Student: The target is a helix-turn-helix domain-containing protein.

Its sequence: MQVVISEDAIKKAVQQEYFNKKEASNFLGISMQTFKTWREKYGIHYQSVDGMVLFAKKDLQKFMEDHRK

The starting antibody Fv: VH: EVQLQQSGAELVKPGASVKLSCKASGYTFTSYYMHWVKQRPGQGLEWIGLIQPEEGFTYYNEKFKTRATLTVDKSSSTAYMQLSSLTSEDSAVYYCARRYSGDSDEGFDVWGTGTTVTVSS VL: QIVLTQSPALMAASPGEKVTITCSVSSSVDSEELHWYQQKSETSPKPWIYGASNLASGVPIRFSGSGSGTSYSLTISSLEAEDAATYYCQQLDIPPYTFGGGTKLEIK

Predicted structure:
């Protein structure tokens, strides 16, 4: 049996669209403490699904775009 | 000794505004967030919002956002909450409480003495 | 918002009994942001347990806290009369910050 790495597997690997708190802070390049402060200071929204708190990648990107100097 | 001394009881009419004060002593005022909490008689605690005294930014529970305003006076180490358009649902005890603004906070480690607001018909 | 559900809402127990109060959280929170407060009649709440399991200053060692994620508890190993109070859990993880509805503990 030949193992073929599909285009779908590659696309899934690069397309994470929702982050937990730690992943979101890593995505933004900041500490967990700074991320908490930014959520309080700037009102970054979250989503709650099945008892999980997640941050949409597009919301984080829009937040950073809105603070472009 | 760390203390949060709150202003005295208020008796106000529906539709009016009230401004409550919370005077901090015994610690570095700007190193702690100040939070405000509502407690109606016989009921639990409800978070209103926070203010960071050094930077002045605020964050409100959406339920209160249109009627509550949090401010500070750093020179007197005093936090204020103004609540407008009062109804009987606003009759409650209001607390200020501090939270360390750096790493590893311990929750609301000091609470104010509380201010009772009564909205009379 | 994150809802904290405390159980029971009201209980009575005799001196010397073990008491356990639970706090169920609608979305998982960091345990370091789950706190407990004690409130006696006509007084301000007092910090009691912070970060799920750490006793605040002056809290008797008969108190303990545990839990993670969505399930937390406060336990009194041997109830004393002075423990009669209402206990509130709180999450300080995800705004808006929220409290449980409270557990009123009375002495039989």
């Amino acid at each position: 049996m030949q193992v073929v790495i599909s285009e779908d597997a590659i696309k899934k690997a690069v397309q994470q669209e929702y982050f937990n708190k730690k992943e979101a802070s890593n995505f933004l390049g900041i500490s967990m403490q700074t991320f908490k402060t930014w959520r309080e200071k700037y009102g970054i929204h979250y989503q709650s699904v099945d008892g999980m708190v997640l941050f949409a990648k597009k919301d984080l990107q829009k937040f950073m775009e809105d603070h472009r100097k | 000794e760390v203390q949060l001394q709150q202003s005295g009881a208020e008796l106000v009419k529906p539709g009016a505004s009230v401004k409550l004060s919370c005077k901090a002593s015994g610690y570095t005022f700007t190193s702690y967030y100040m939070h405000w909490v509502k407690q109606r008689p016989g009921q639990g605690l409800e978070w209103i919002g926070l203010i960071q005294p050094e930077e002045g930014f605020t964050y409100y529970n959406e339920k209160f956002k249109t009627r509550a305003t949090l401010t500070v006076d750093k020179s007197s180490s005093t936090a204020y909450m103004q609540l407008s358009s009062l109804t009987s649902e606003d009759s409650a005890v209001y607390y200020c409480a501090r939270r360390y603004s750096g790493d590893s906070d311990e929750g609301f480690d000091v609470w104010g003495t509380g201010t009772t607001v009564t909205v009379s018909s | 918002q994150i809802v904290l559900t405390q159980s029971p809402a009201l209980m009575a127990a005799s001196p010397g009994e073990k008491v356990t109060i639970t706090c169920s959280v609608s979305s998982s929170v960091d345990s370091e942001e789950l706190h407990w407060y004690q409130q006696k009649s006509e007084t301000s709440p007092k910090p009691w347990i912070y970060g799920a399991s750490n006793l605040a200053s002056g809290v008797p060692i008969r108190f303990s806290g545990s839990g993670s994620g969505t399930s937390y508890s406060l336990t009194i190993s041997s109830l004393e009369a002075e423990d009669a109070a209402t206990y509130y859990c709180q999450q300080l993880d995800i705004p808006p910050y929220t409290f449980g509805g409270g557990t009123k503990l009375e002495i039989k």

Tutor: All the structures and outcomes here come from computation, not from an assay.

Student: With each chain numbered sequentially, VL Asp93 in CDR-L3 forms a salt bridge with target Lys21 and a backbone hydrogen bond to target Arg39. What does VL p.Asp93Trp do?

Tutor: It scores below the starting design, which remains the incumbent. No reliable pose emerges, but losing the negative charge beside Lys21 is a likely cost.

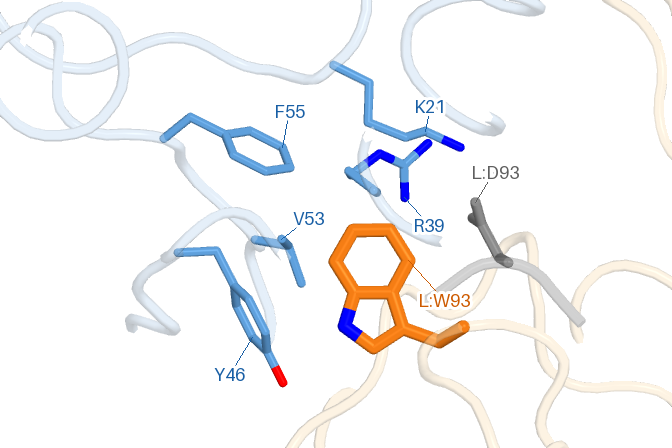
VL p.Asp93Trp, with the old side chain gray, the new one orange, and target residues including Lys21 and Arg39 blue. Each close-up shows one of several predicted models, with close polar atoms joined by dashes; only those that persist from model to model count as bonds in the text.

Student: VL Glu33 pairs with target Lys36, while VL Tyr97 lies against target Glu40 and hydrogen-bonds to it. What about VL p.Glu33Pro + VL p.Tyr97Arg?

Tutor: That mutant falls far behind in the prediction, with no dependable pose. Proline removes a charge and may distort CDR-L1, and arginine may fit poorly where the ring sat. Either could be responsible.

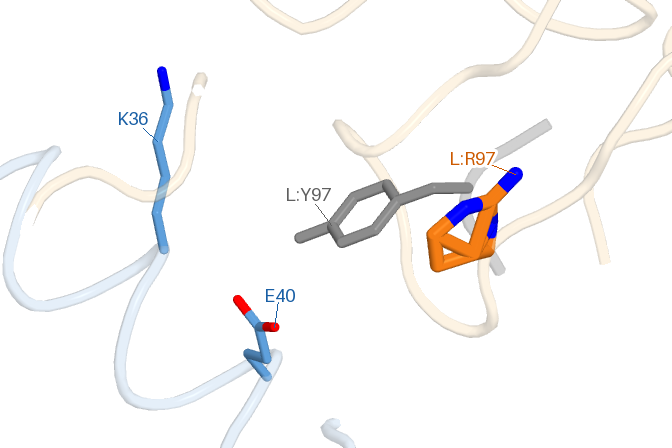
VL p.Tyr97Arg beside target Lys36 and Glu40.

Student: VH Tyr33 in CDR-H1 also hydrogen-bonds to target Glu40. How does VH p.Tyr33Asn fare?

Tutor: It is predicted to weaken binding greatly. Its contacts are uncertain, but asparagine is probably too short to fill the tyrosine's place.

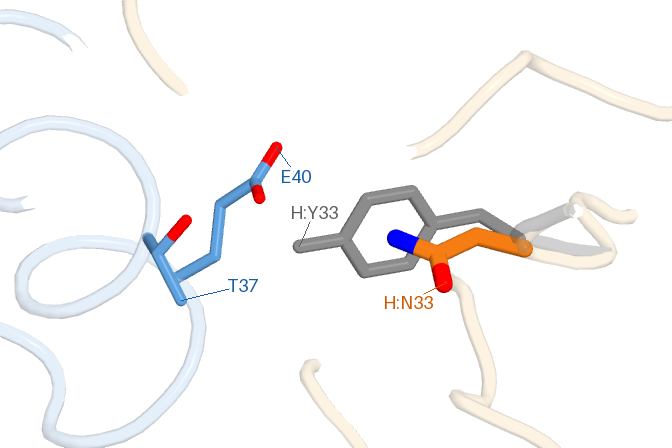
VH p.Tyr33Asn, laid onto the earlier pose, near target Thr37 and Glu40.

Student: And VH p.Tyr59Lys + VL p.Tyr97Phe? Both tyrosines rest against target Glu40.

Tutor: The pair underperforms in silico and cannot be placed reliably. Phenylalanine lacks the hydroxyl that bonded to Glu40, a plausible cause, though the two effects are not separated.

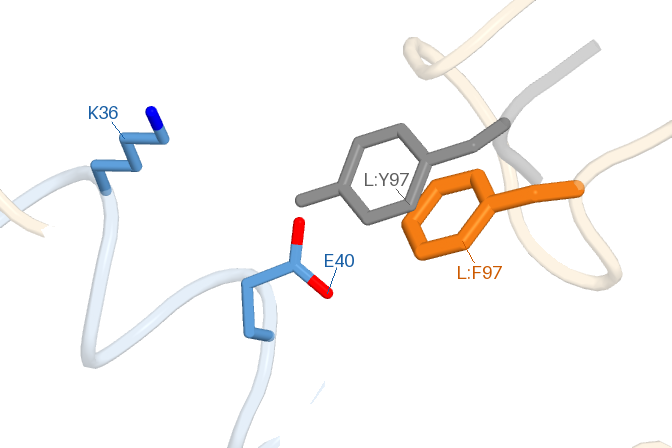
VL p.Tyr97Phe with target Lys36 and Glu40.

Student: VH Gly102 in CDR-H3 only grazes target Gln33, and VL Asp93 holds target Lys21 and Arg39. What happens with VH p.Gly102Ala + VL p.Asp93Glu?

Tutor: It scores below the incumbent. Alanine still grazes Gln33. Glutamate keeps the salt bridge but loses the backbone bond to Arg39, which VL Ile94 now touches. The longer acid may shift the loop, though alanine could also contribute.

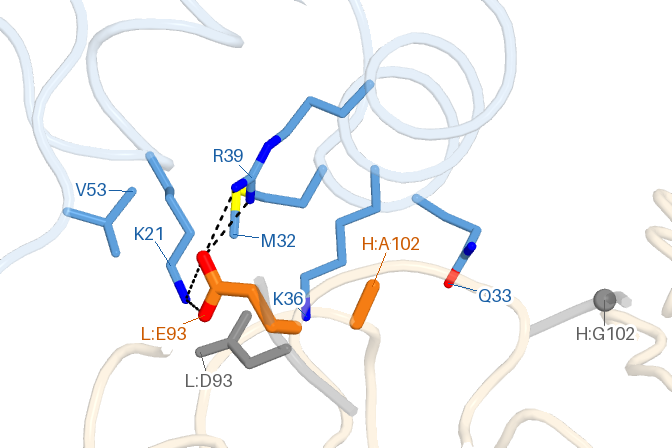
VL p.Asp93Glu and VH p.Gly102Ala with target Lys21, Gln33 and Arg39.

Student: VH Phe57 in CDR-H2 sits against target Glu40 and Lys41. What about VH p.Phe57Trp?

Tutor: It is predicted to strengthen binding and becomes the incumbent. Tryptophan touches the same helical residues, and its larger ring probably covers their aliphatic portions better. The gain comes despite losing the VH Tyr33 hydrogen bond to Glu40 and the VH Asp105 salt bridge to target Lys36.

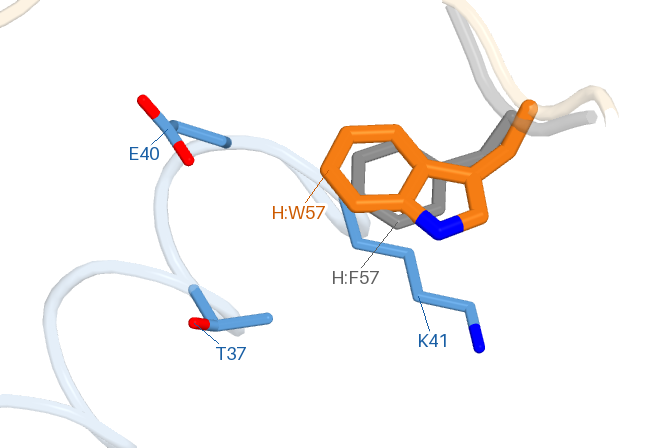
VH p.Phe57Trp beside target Thr37, Glu40 and Lys41.

Student: VH Tyr59 touches target Glu40, and VL Pro95 makes a backbone hydrogen bond to target Tyr46. How does VH p.Tyr59Lys + VL p.Pro95Leu do?

Tutor: It comes out ahead in the prediction, so both mutations carry forward. Lysine still touches Glu40, while leucine keeps the backbone bond and adds packing against Glu40. That packing may explain the gain, but neither mutation is tested alone.

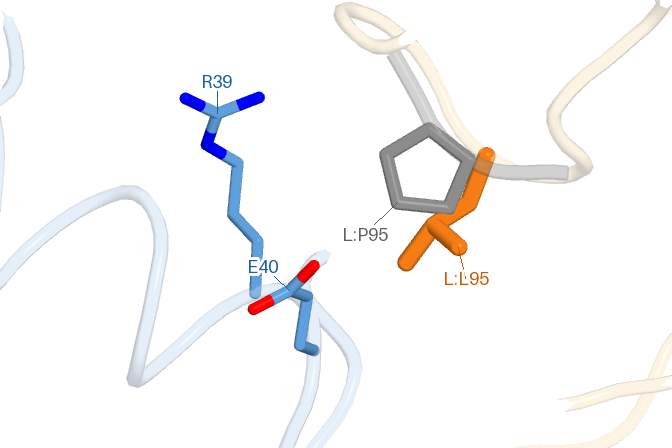
VL p.Pro95Leu near target Arg39 and Glu40.

Student: VH Tyr33 now only brushes target Thr37 and Glu40, and VH Glu55 forms a salt bridge with target Lys41. What of VH p.Tyr33Phe + VH p.Glu55Gly?

Tutor: It scores far below the incumbent, without a trustworthy pose. Glycine gives up the charge pair and may loosen CDR-H2, and the missing tyrosine hydroxyl could matter too.

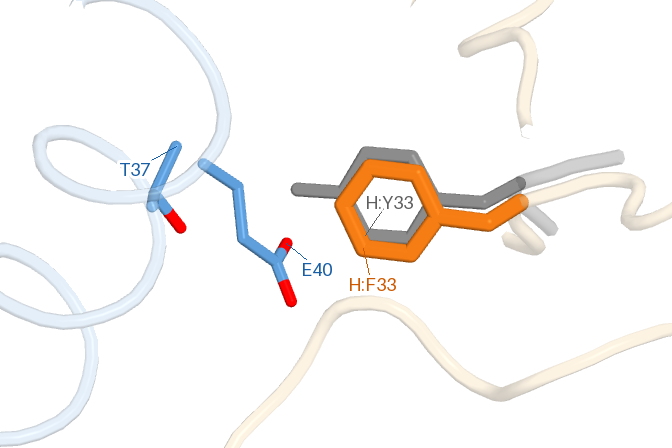
VH p.Tyr33Phe with target Thr37 and Glu40.

Student: VL Ser27 in CDR-L1 hydrogen-bonds to target Ser48 and lies against target Gly51, while VH Gly102 skims target Gln33. What about VH p.Gly102Ile + VL p.Ser27Lys?

Tutor: This is expected to hurt badly. The contacts are unresolved, but either larger side chain might crowd its site.

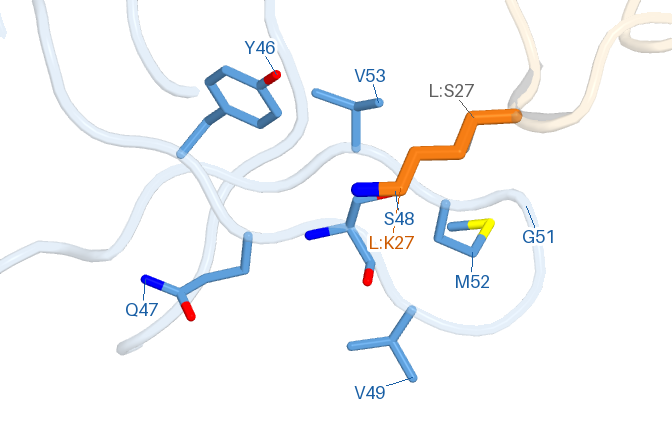
VL p.Ser27Lys, laid onto the earlier pose, near target Ser48, Gly51 and Val53.

Student: And VL p.Ser27Ile + VL p.Asp93Val, replacing that same serine and the aspartate paired with target Lys21?

Tutor: It underperforms heavily in silico. Isoleucine merely brushes target Tyr46, and valine target Arg39. VH Leu50 leaves target Glu40, and VL Leu95 loses its bond to Tyr46. New contacts from VH Lys59 to target Lys41 and VH Asp105 to target Lys36 do not compensate. The binder seems to shift once these polar VL contacts go.

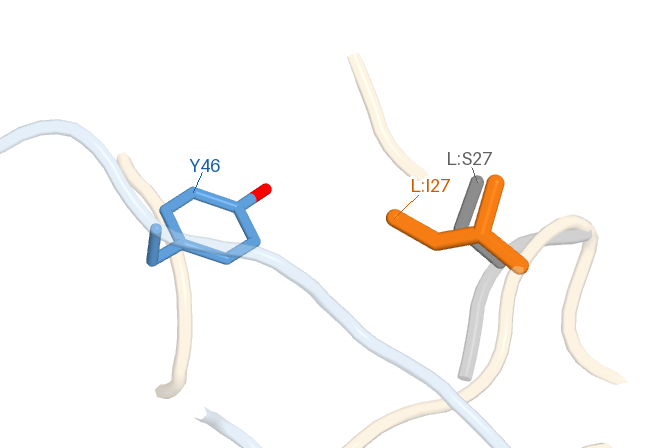
VL p.Ser27Ile near target Tyr46, with the old binder laid onto the new pose.

Student: In the incumbent, VH Leu50 rests on target Glu40, and VL Ser27 meets target Ser48 and Gly51. How about VH p.Leu50Arg + VL p.Ser27Asn?

Tutor: It lands far behind in the prediction, with no clear pose. Arginine might seem a match for Glu40, but VH Arg99 already pairs with that acid, so another could bring crowding and repulsion. The asparagine's share is unknown.

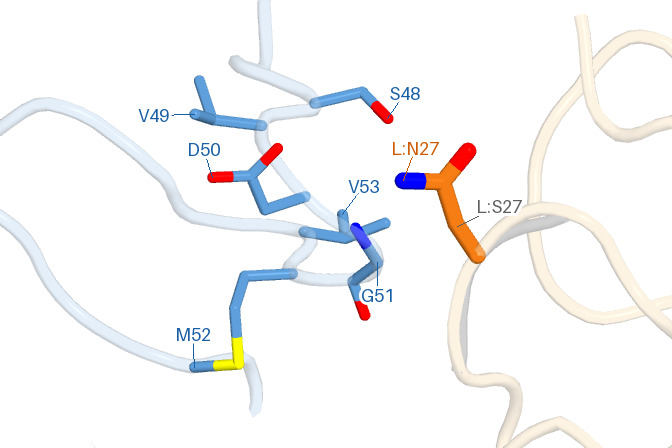
VL p.Ser27Asn, laid onto the earlier pose, beside target Ser48 and Gly51.

Student: VL Leu95 touches target Glu40 and bonds through its backbone to target Tyr46. What does VL p.Leu95Phe do?

Tutor: It is predicted to weaken binding sharply. Phenylalanine keeps both contacts and reaches target Arg39, but VH Leu50 loses its packing against Glu40. The ring may be too bulky for a site that accepts proline and leucine.

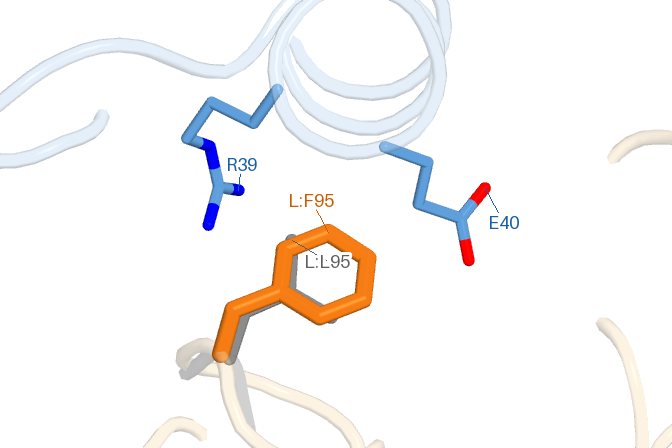
VL p.Leu95Phe with target Arg39 and Glu40.

Student: VH Lys59 contacts target Glu40, and VL Asp30 in CDR-L1 has a salt bridge with target Lys21. What about VH p.Lys59Tyr + VL p.Asp30Glu?

Tutor: This mutant outperforms the incumbent in silico and replaces it. The restored tyrosine touches target Glu40 and Gly43, and glutamate lies along Lys21 while keeping the salt bridge. VL Glu33, Ile94 and Leu95 gain packing against target Lys36, Lys21 and Arg39, respectively. Hydrogen bonds from VL Ser27 to target Ser48 and VL Ser28 to target Gly51 are lost. Closer packing probably outweighs that, though the credit cannot be divided between the mutations.

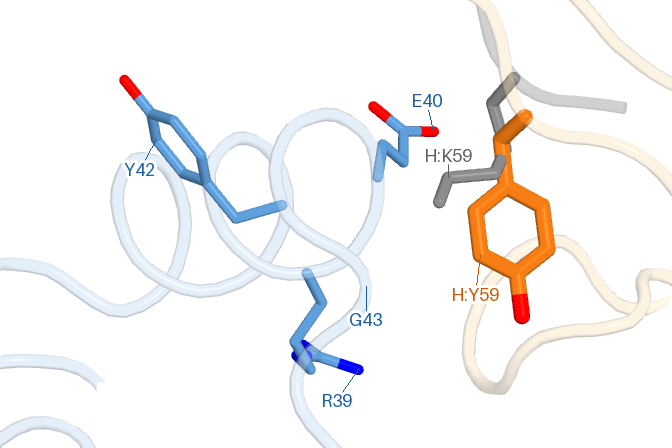
VH p.Lys59Tyr near target Arg39, Glu40 and Gly43.

Student: VH Tyr33 lightly touches target Thr37 and Glu40, and VH Trp57 covers target Glu40 and Lys41. How does VH p.Tyr33Arg + VH p.Trp57Tyr fare?

Tutor: It scores far below the incumbent. Arginine gains a salt bridge with Glu40 and tyrosine keeps both of the tryptophan's partners, so the contacts do not explain the drop.

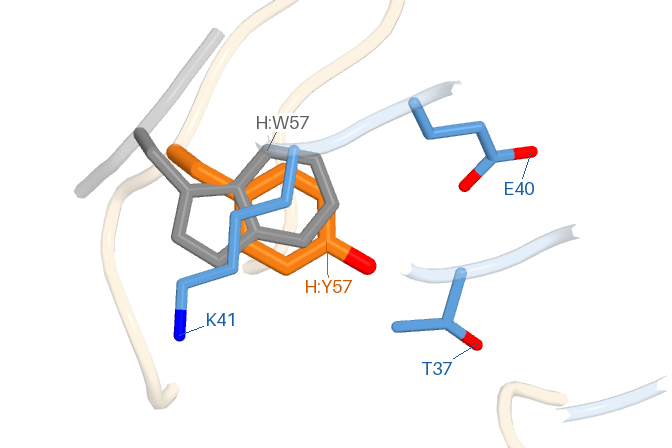
VH p.Trp57Tyr beside target Thr37, Glu40 and Lys41.

Student: VL Ser27 now rests on target Gly51 and hydrogen-bonds to its backbone. And VL p.Ser27Thr?

Tutor: It scores about level, so the incumbent keeps serine. Threonine loses the hydrogen bond but touches target Gly51 and Val53, perhaps an even trade.

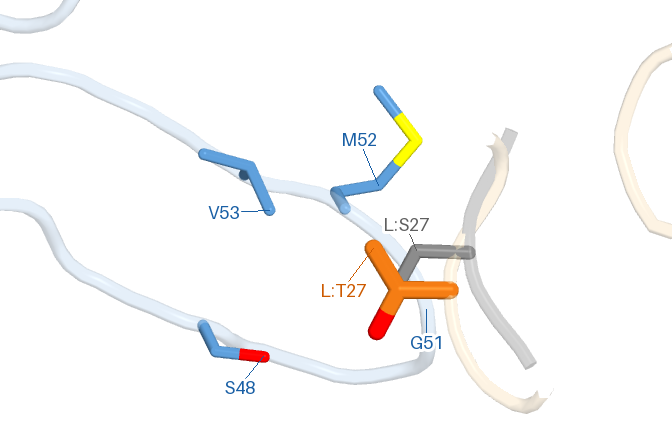
VL p.Ser27Thr with target Ser48, Gly51 and Val53.

Student: Which design is best overall?

Tutor: The one carrying VH p.Phe57Trp + VL p.Asp30Glu + VL p.Pro95Leu. It scores far above the start, with a confidently predicted interface.

Its sequence: VH: EVQLQQSGAELVKPGASVKLSCKASGYTFTSYYMHWVKQRPGQGLEWIGLIQPEEGWTYYNEKFKTRATLTVDKSSSTAYMQLSSLTSEDSAVYYCARRYSGDSDEGFDVWGTGTTVTVSS VL: QIVLTQSPALMAASPGEKVTITCSVSSSVESEELHWYQQKSETSPKPWIYGASNLASGVPIRFSGSGSGTSYSLTISSLEAEDAATYYCQQLDILPYTFGGGTKLEIK

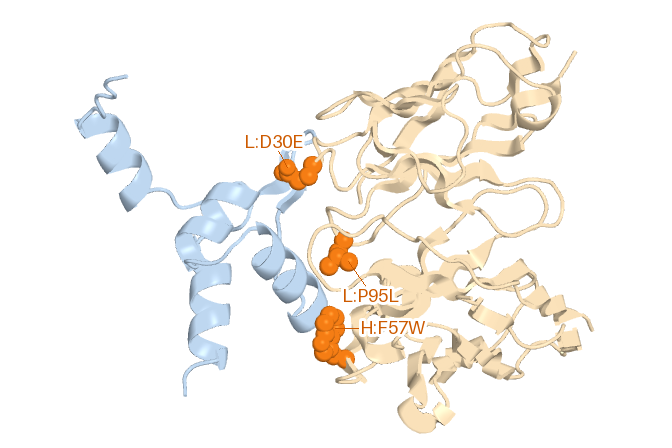
The final complex, with the target pale blue, the binder pale orange, and side chains that differ from the start as orange spheres.

Student: What does this target want from a binder?

Tutor: The predictions favor enclosing target Glu40 with aromatic and aliphatic side chains: VH Leu50, Trp57 and Tyr59, and VL Leu95 and Tyr97, with VH Arg99 supplying the opposite charge. Of the retained mutations, only the tryptophan shows a gain on its own.

They also favor acids facing the target's lysines: VL Glu30 and Asp93 for Lys21, VL Glu33 for Lys36, and VH Glu55 for Lys41. CDR-L3 adds backbone hydrogen bonds to target Lys36, Arg39 and Tyr46, and VL Ile94 gives hydrophobic contact with target Tyr46 and Val53. Tyrosine is preferred at VH 33, and a small hydroxyl side chain at VL 27.

They disfavor large rings at VL 93 and 95. Mutants that remove those acids or add arginines around target Glu40 also fall behind, although that evidence comes mostly from paired mutations.